User: How does this minibinder sit on its target, a filamentous hemagglutinin N-terminal domain-containing protein from Campylobacter jejuni?

Target: MLYQVGGGKFTHGTSGTIHTSGNTVTITGKGQNHVIQWGGGFNIAQGESVNFTTSGKNYLNIAYQKDASKINGALNGGNNNIFLVNPMGVLIGKTGTITAGKFVASTTPLNDENVKTFFKARS

Starting design: MKPILFKLSIDSDDEEDPIDIYIEPISKNSLRVYLSDGSYFDVIFSPENKKAKIKRGNFTYYFEKLN

Structure prediction before any mutation:
Amino acid sequence: MLYQVGGGKFTHGTSGTIHTSGNTVTITGKGQNHVIQWGGGFNIAQGESVNFTTSGKNYLNIAYQKDASKINGALNGGNNNIFLVNPMGVLIGKTGTITAGKFVASTTPLNDENVKTFFKARS
Amino acid sequence: MKPILFKLSIDSDDEEDPIDIYIEPISKNSLRVYLSDGSYFDVIFSPENKKAKIKRGNFTYYFEKLN
């Protein structure tokens, strides 16, 4: 099974599930604030989707990869606040779509202290 | 405040450049879009007009209010 988002793991004391089926990745956080580190990268190809199934929750997605995160498919954030941090950048292609309550794409790298305090400053 | 559920797509005039963008609701029917240079623009929806097209710099932003 080929995944475009990969190696996702809830970190910094946050928890939830990440389930992949076909071209769809489904993310369900169990708390209010979530940090997910994507060791395999965060990219969505045309025809693929990433779905955040909760409502009213915060998700910080950290994707330190050698190339920009490429969004050419559907980032379905639902009624959640979605943050994507990649110091190499985020490219939203012409076939890509983003749905969300709040959406942030940032190139500013975060150290562990910044991650721990991230939601106090931004939520 | 009831959150806006929005859909965004972006078209770029140049080769793909990375973006810094921060999009948040500021009212029941409006979004504020902050750009990396510290500037912002607002997207205002109505029951009759749930779509918006904003050209800013090399990017064209297409917004749709889904709720």
């Amino acid at each position: 099974m080929l995944y475009q988002v990969g190696g996702g793991k809830f970190t910094h004391g946050t928890s939830g599930t990440i389930h992949t089926s076909g071209n769809t990745v489904t993310i369900t956080g169990k708390g209010q604030n979530h940090v997910i580190q994507w060791g395999g990268g965060f990219n969505i190809a045309q025809g693929e989707s990433v779905n955040f199934t909760t409502s009213g929750k915060n998700y910080l997605n950290i994707a330190y990869q050698k190339d920009a995160s490429k969004i050419n498919g559907a980032l379905n954030g639902g009624n959640n606040n979605i943050f994507l941090v990649n110091p190499m950048g985020v490219l939203i292609g012409k076939t890509g779509t983003i749905t969300a309550g709040k959406f942030v794409a940032s190139t500013t790298p975060l150290n562990d202290e910044n991650v721990k305090t991230f939601f106090k400053a931004r939520s | 405040m009831k959150p806006i559920l929005f859909k965004l797509s972006i078209d770029s005039d140049d080769e793909e450049d990375p973006i810094d963008i921060y999009i948040e609701p500021i009212s029941k029917n409006s979004l504020r879009v902050y750009l990396s240079d510290g500037s912002y623009f607002d997207v205002i929806f109505s029951p009759e007009n749930k779509k918006a097209k904003i050209k800013r710099g090399n990017f064209t932003y297409y917004f749709e209010k889904l709720n």

Model: All structures and outcomes here are computed, so every effect on binding is a prediction rather than a measurement. The binder attaches through strand pairing. In its first strand, Phe6 and Leu8 form backbone hydrogen bonds with the target's Ala100 and Ile98. Along its second strand and the preceding loop, Ile19, Ile21 and Ile23 pair with the target's Val90, Ala105 and Phe103. This design is our initial reference.

User: What does I10F+E24Q do?

Model: The mutant ranks far worse. Phe10 still rests against the target's Ile92, as Ile10 does, but neutral Gln24 loses the salt bridge and packing that Glu24 has with the target's Lys102. The missing charge is a plausible cause, though the bulkier ring may contribute.

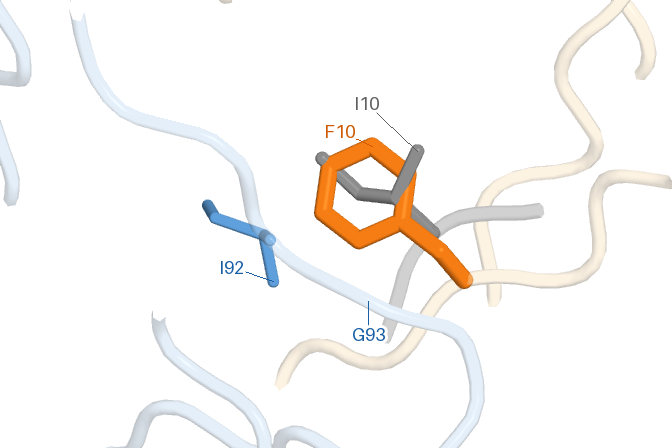
I10F near the target's Ile92 and Gly93, with the old side chain gray, the new one orange and target residues blue. In every panel, a dashed line is a polar contact in that particular model; the text counts only contacts that most of the models share.

User: And E16F?

Model: It ranks about level with the reference. Glutamate and phenylalanine at this loop position both just graze the target's Leu91, so the ring apparently finds little surface to cover.

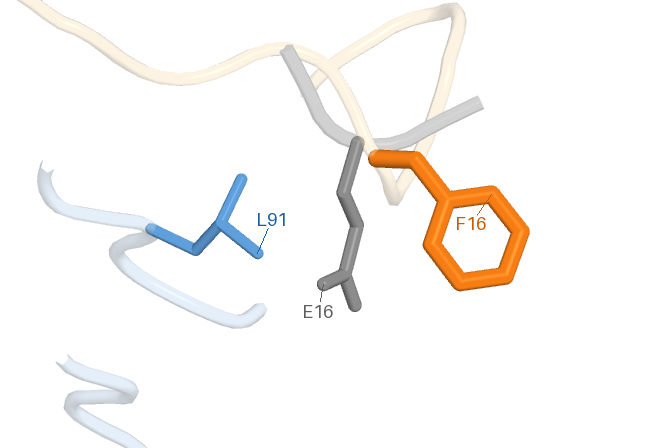
E16F beside the target's Leu91.

User: What about I44Y?

Model: The score hardly moves. Position 44 lies in the binder's fourth strand, where neither side chain keeps contact with the target.

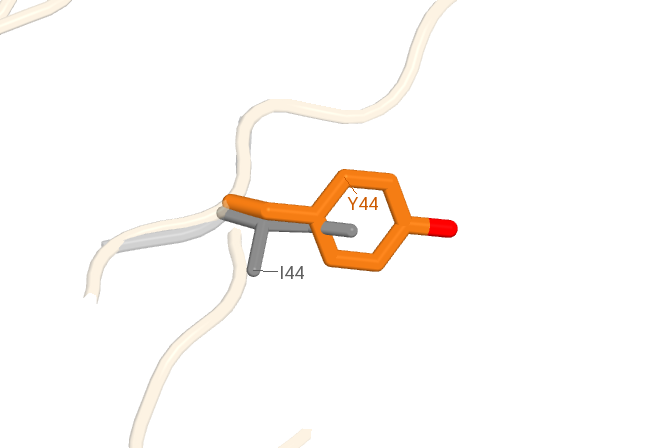
I44Y, with no target residue close enough to draw.

User: How does K7F+Y22I fare?

Model: It is far inferior by the score. In the reference, Lys7 lies across the target's Thr97 and Thr99, while Tyr22 hydrogen-bonds to its Lys102 and covers its Val104. The mutant cannot be placed reliably. Isoleucine lacks tyrosine's hydroxyl and reach, and a rigid ring may suit the threonines poorly, but the two effects cannot be separated.

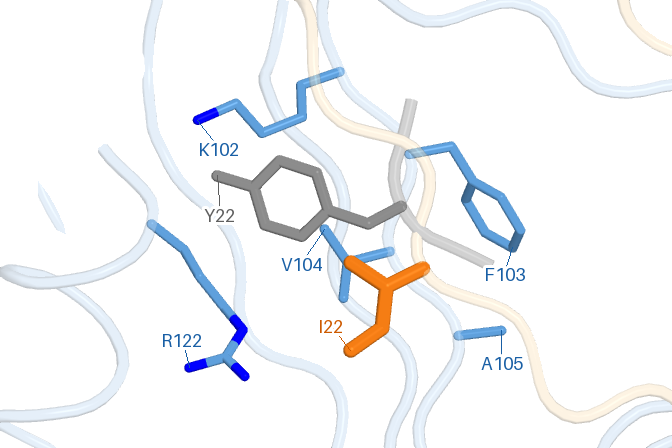
Y22I with the target's Lys102, Phe103, Val104, Ala105 and Arg122.

User: What happens with I23H+L66P?

Model: This pair ranks much worse. Ile23 normally pairs with the target's Phe103 and Leu66 leans on its Thr99, but the mutant's binding mode is uncertain. A polar histidine may disturb the strand pairing, or proline may lose the threonine contact.

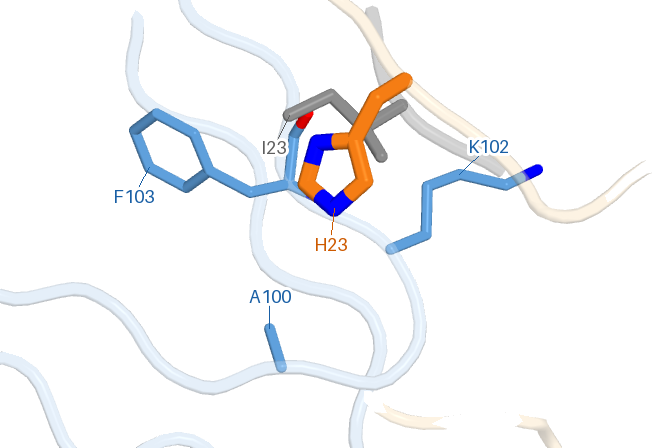
I23H with the target's Ala100, Lys102 and Phe103.

User: And E16D?

Model: The ranking is essentially unchanged. The shorter acid brushes the target's Leu91 just as glutamate does.

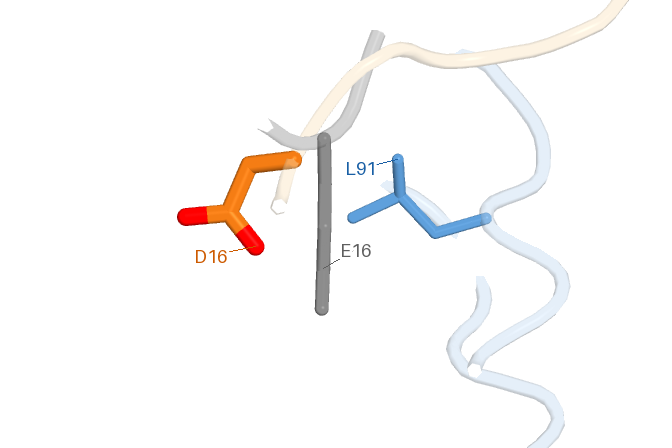
E16D beside the target's Leu91.

User: What does L5M do?

Model: It ranks better and becomes the reference. Leu5, in the binder's opening loop, touches the target's Gly78, Asn79 and Ala100, and Met5 keeps the first two. Elsewhere, the binder's Asp11 gains packing and a salt bridge with the target's Lys94. Flexible methionine may let the binder settle differently, since the local contacts alone don't explain the gain.

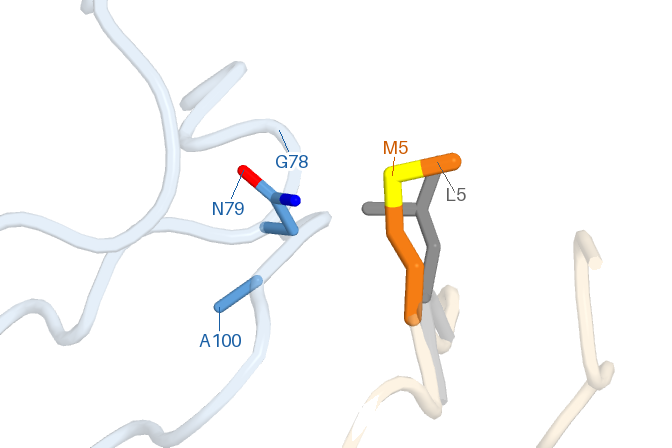
L5M with the target's Gly78, Asn79 and Ala100.

User: How about I19E+L66R?

Model: By the score, it is greatly inferior. Ile19 pairs with the target's Val90 and nestles against its Ile92, and Leu66 meets its Thr99. With both replaced by charged residues, no dependable complex emerges. Burying glutamate among nonpolar side chains is probably costly, though Arg66 may also matter.

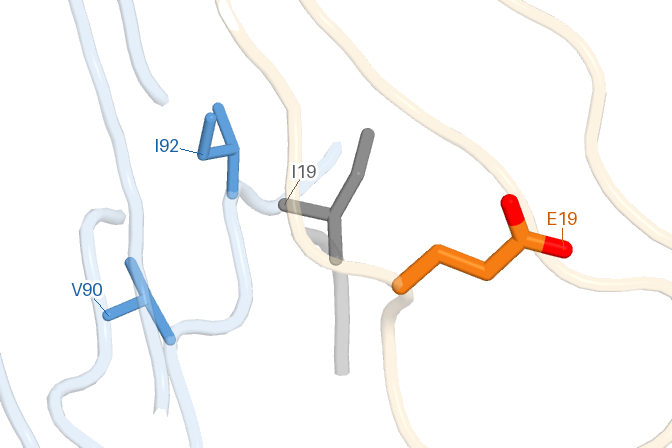
I19E with the target's Val90 and Ile92.

User: What comes of P3N+M5P+P18I?

Model: This mutant is superior by the score, so all three substitutions carry forward. Where Pro3 has no lasting contact, Asn3 hydrogen-bonds to the target's Asn81 and touches its Gly101. Pro5 keeps the target's Asn79 but gives up Gly78. Ile18 lies against the target's Gly89 and Val90, whereas Pro18 meets Gly89 and Leu91.

The binder's Phe6 and Ile23 also gain contact with the target's Phe103, and its Asp20 bonds to the backbone of the target's Thr107. Removing proline just ahead of the paired segment may ease its fit, but no single substitution can take the credit.

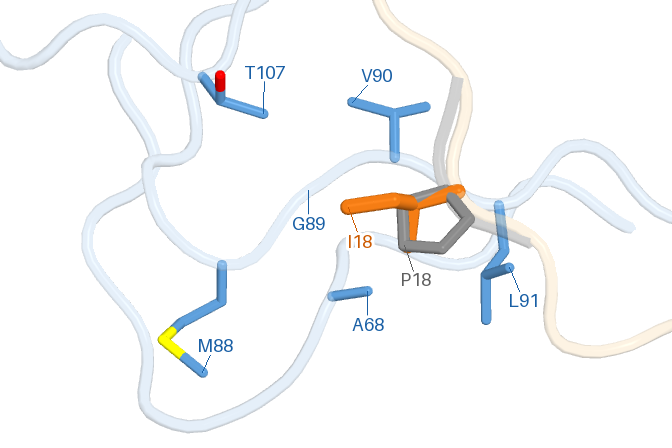
P18I with the target's Ala68, Met88, Gly89, Val90, Leu91 and Thr107.

User: And I10N+E16V+I19L?

Model: It ranks far worse. Asn10 keeps position 10's contact with the target's Ile92, and both it and Val16 hydrogen-bond to that residue's backbone. However, Leu19 leaves the target's Val90 and Ile92 for Thr107, the binder's Ile18 takes over the Val90 pairing, and its Asp11 loses the target's Lys94. The loop seems to slip out of register, and the new hydrogen bonds apparently don't compensate.

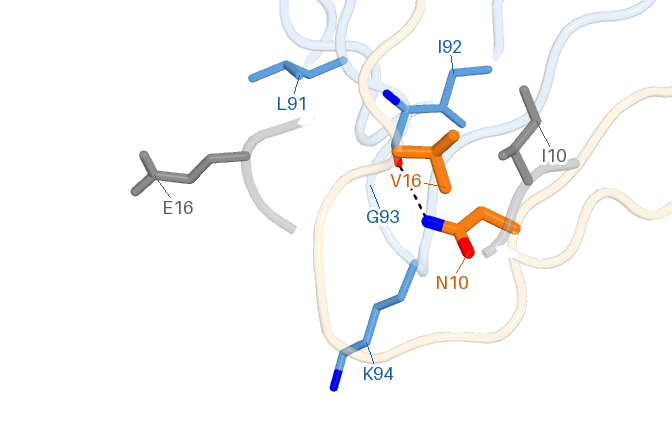
I10N and E16V with the target's Leu91, Ile92, Gly93 and Lys94.

User: What about K2S+I4P?

Model: The two designs rank about equally. Ser2 grazes the target's Asn79, a contact Lys2 lacks, while Pro4 drops Ile4's faint touch on the target's Ala100 and Gly101. The binder's Asp11 salt bridge and Ile23 packing on the target's Phe103 also disappear, at no evident cost.

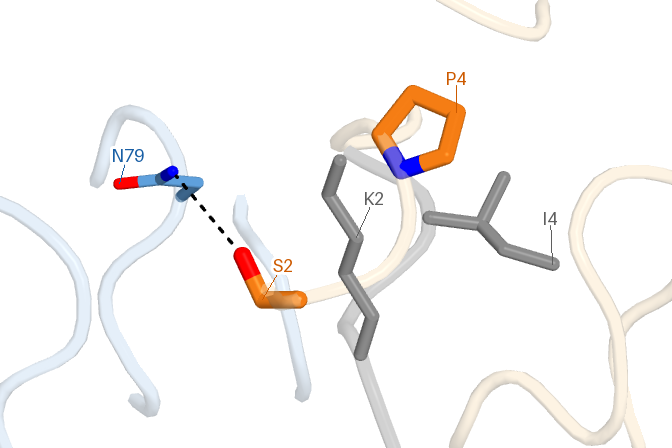
I4P and K2S with the target's Asn79.

User: And I4P alone?

Model: Again, the score shows no clear difference. Pro4 stays off the target, and the binder's Asn3 and Ile23 lose contacts. Its Pro5 and Phe6 gain the target's Gly78 and Lys102, respectively, perhaps an even trade.

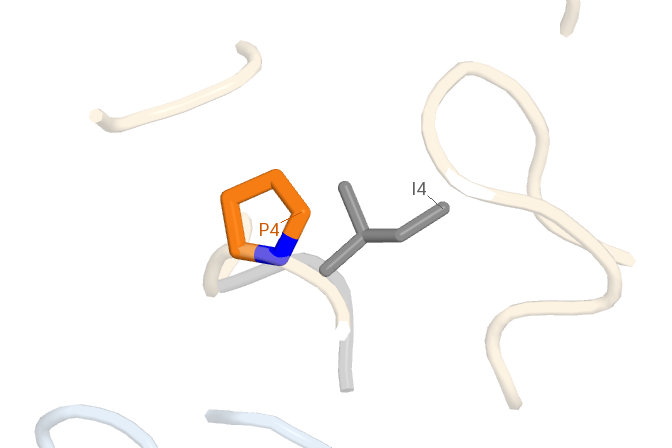
I4P, with no target residue near enough to show.

User: How does E15D+E16L+E24Q compare?

Model: It is inferior by the score. Asp15 loses Glu15's light contact with the target's Leu91, which Leu16 still skims. Gln24 stays against the target's Lys102 but cannot form the salt bridge, and the binder's Phe6, Asp11 and Ile18 each lose a contact. Both mutants containing E24Q rank worse, which suggests the charge matters, although neither isolates it.

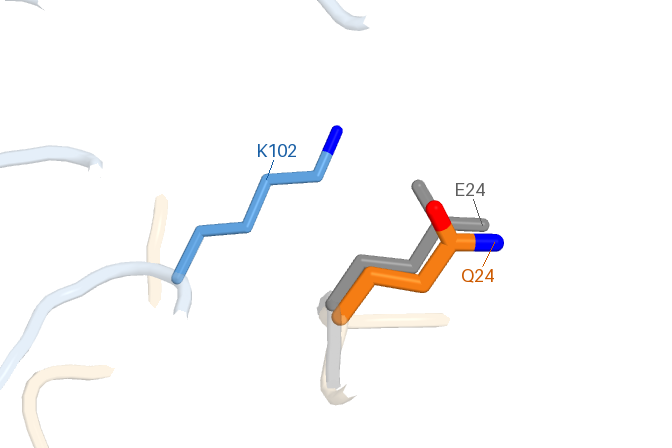
E24Q beside the target's Lys102.

User: What does I4P+N49T give?

Model: It ranks better and is the new reference. Pro4 now brushes the target's Asn79 instead of Ala100 and Gly101, and neither Asn49 nor Thr49 engages the target. The binder's Phe6 gains the target's Lys102, while the Asn3 contacts and Asp11 salt bridge vanish. Since I4P alone is neutral, N49T seems to contribute, perhaps through the binder's own fold, but the contacts don't show how.

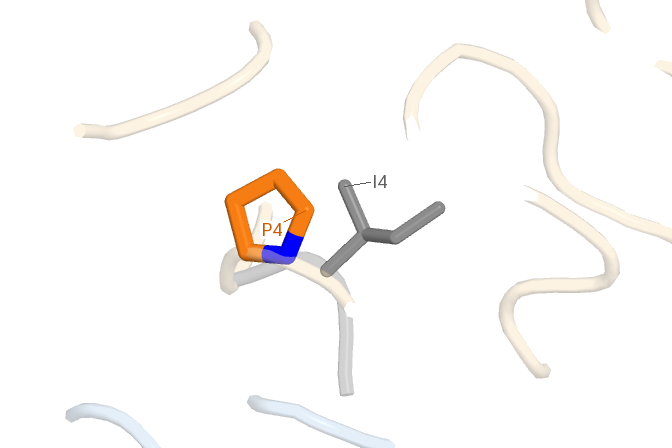
I4P, with no target residue within drawing range.

User: What about F6V+S9P+I10M?

Model: The mutant ranks much worse. In the reference, Phe6 spans the target's Ala100 through Phe103, Ser9 skims its Gly96 and Thr97, and Ile10 meets its Ile92. With this first strand rewritten, the placement becomes unreliable. Valine covers less surface than phenylalanine, and proline lacks the backbone NH used in sheets, so either could be responsible, as could Met10.

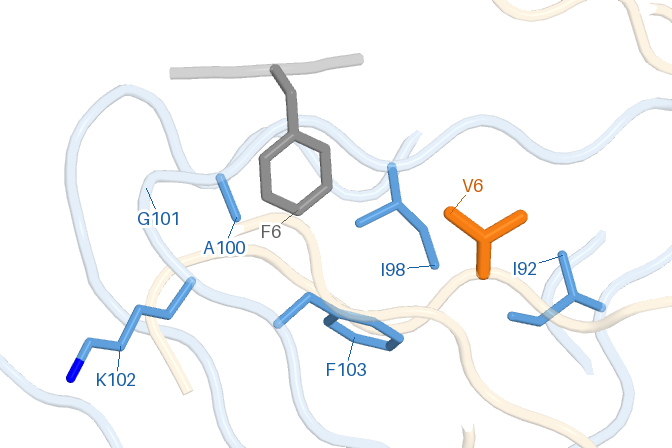
F6V, laid onto the earlier design's pose, with the target's Ile92, Ile98, Ala100, Gly101, Lys102 and Phe103.

User: And I19V?

Model: It ties roughly with the reference. Val19 preserves the backbone bond to the target's Val90 and the contact with its Ile92, though packing against Val90 and the binder's Asp20 bond to the target's Thr107 backbone are lost. A smaller beta-branched side chain appears sufficient.

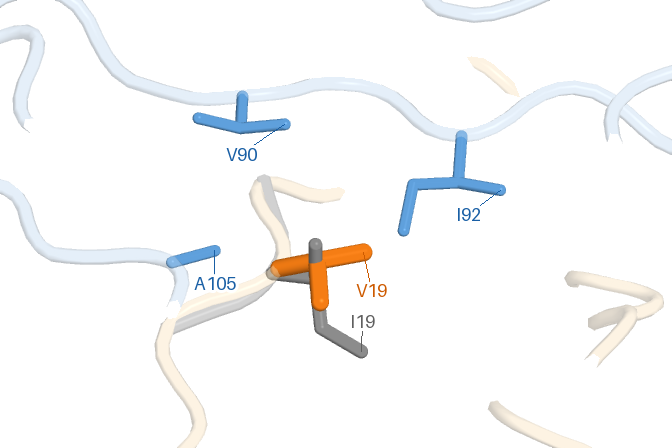
I19V with the target's Val90, Ile92 and Ala105.

User: How does E16P+Y22L+P25A do?

Model: It is far inferior by the score. Each new residue keeps its predecessor's contact on the target: Pro16 faintly with Leu91, Leu22 with Val104, and Ala25 faintly with Gly101. Elsewhere, the binder's Lys7 loses the target's Thr99, and its Asp20 loses the Thr107 backbone bond. These shifts hardly explain so large a drop, which may reflect the missing ring or altered backbone preferences.

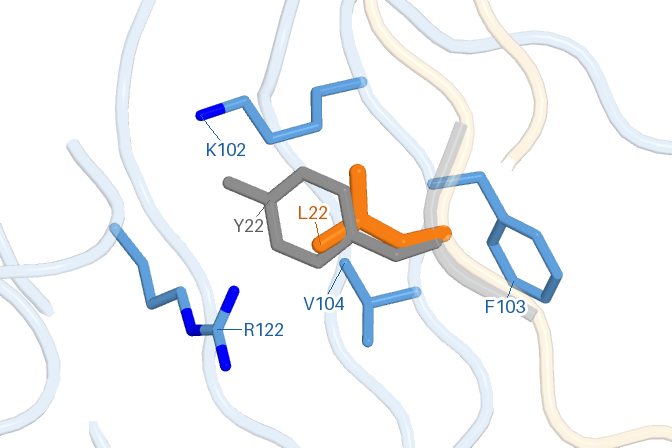
Y22L with the target's Lys102, Phe103, Val104 and Arg122.

User: What does I21N do?

Model: On its own, it ranks far worse. Asn21 retains Ile21's backbone bond with the target's Ala105. The binder's Asp20 loses its bond to the target's Thr107 backbone, but so does the neutral I19V mutant, and some nearby packing even increases. The likelier explanation is that asparagine forms strands poorly and puts a polar amide into nonpolar surroundings.

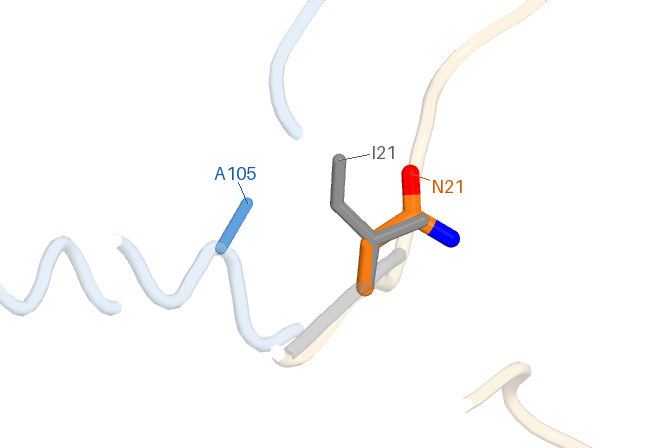
I21N beside the target's Ala105.

User: And I18L?

Model: Its rank is about the same. Leu18 keeps Ile18's contacts with the target's Gly89 and Leu91 and adds Val90, so either aliphatic shape seems to fit.

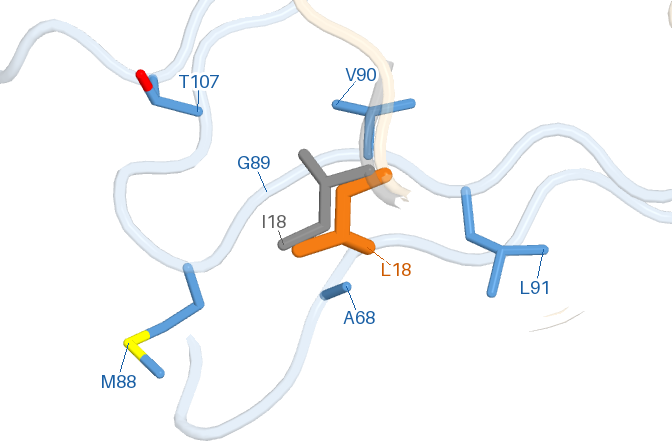
I18L with the target's Ala68, Met88, Gly89, Val90, Leu91 and Thr107.

User: Which design is best overall?

Model: The reference carrying P3N+I4P+L5P+P18I+N49T ranks far better than the start, and its interface is predicted with confidence. All of its substitutions lie in loops.

Final design: MKNPPFKLSIDSDDEEDIIDIYIEPISKNSLRVYLSDGSYFDVIFSPETKKAKIKRGNFTYYFEKLN

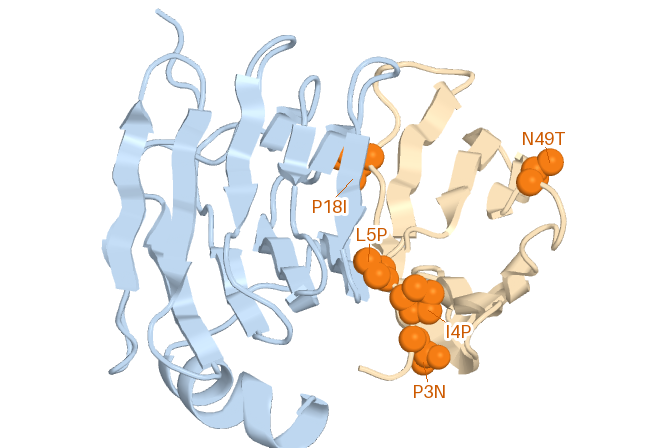
The final complex, with the target pale blue, the binder pale orange and side chains that differ from the start as orange spheres.

User: So what does this target want from a binder?

Model: The predictions favor intact backbone pairing from binder positions 6, 8, 19, 21 and 23, with hydrophobic side chains along that seam. They support Phe6 over the target's Ala100 to Phe103, Ile10 against its Ile92, isoleucine or valine at 19, and isoleucine or leucine at 18. Ile21 has the clearest evidence, since asparagine there is enough for a large drop.

The best design also keeps Glu24 opposite the target's Lys102, Tyr22 over its Val104, Asp20 at its Thr107, and Lys7 and Leu66 by its Thr99. Support for these is less direct, because Asp20 is never varied and the others change only in combinations.

The binder's opening loop accepts prolines, and positions 16 and 44 tolerate the single substitutions tried. The predictions argue against polar or charged residues at 10, 19, 21 and 23 and, more tentatively, against proline within the first strand or removing the charge at 24.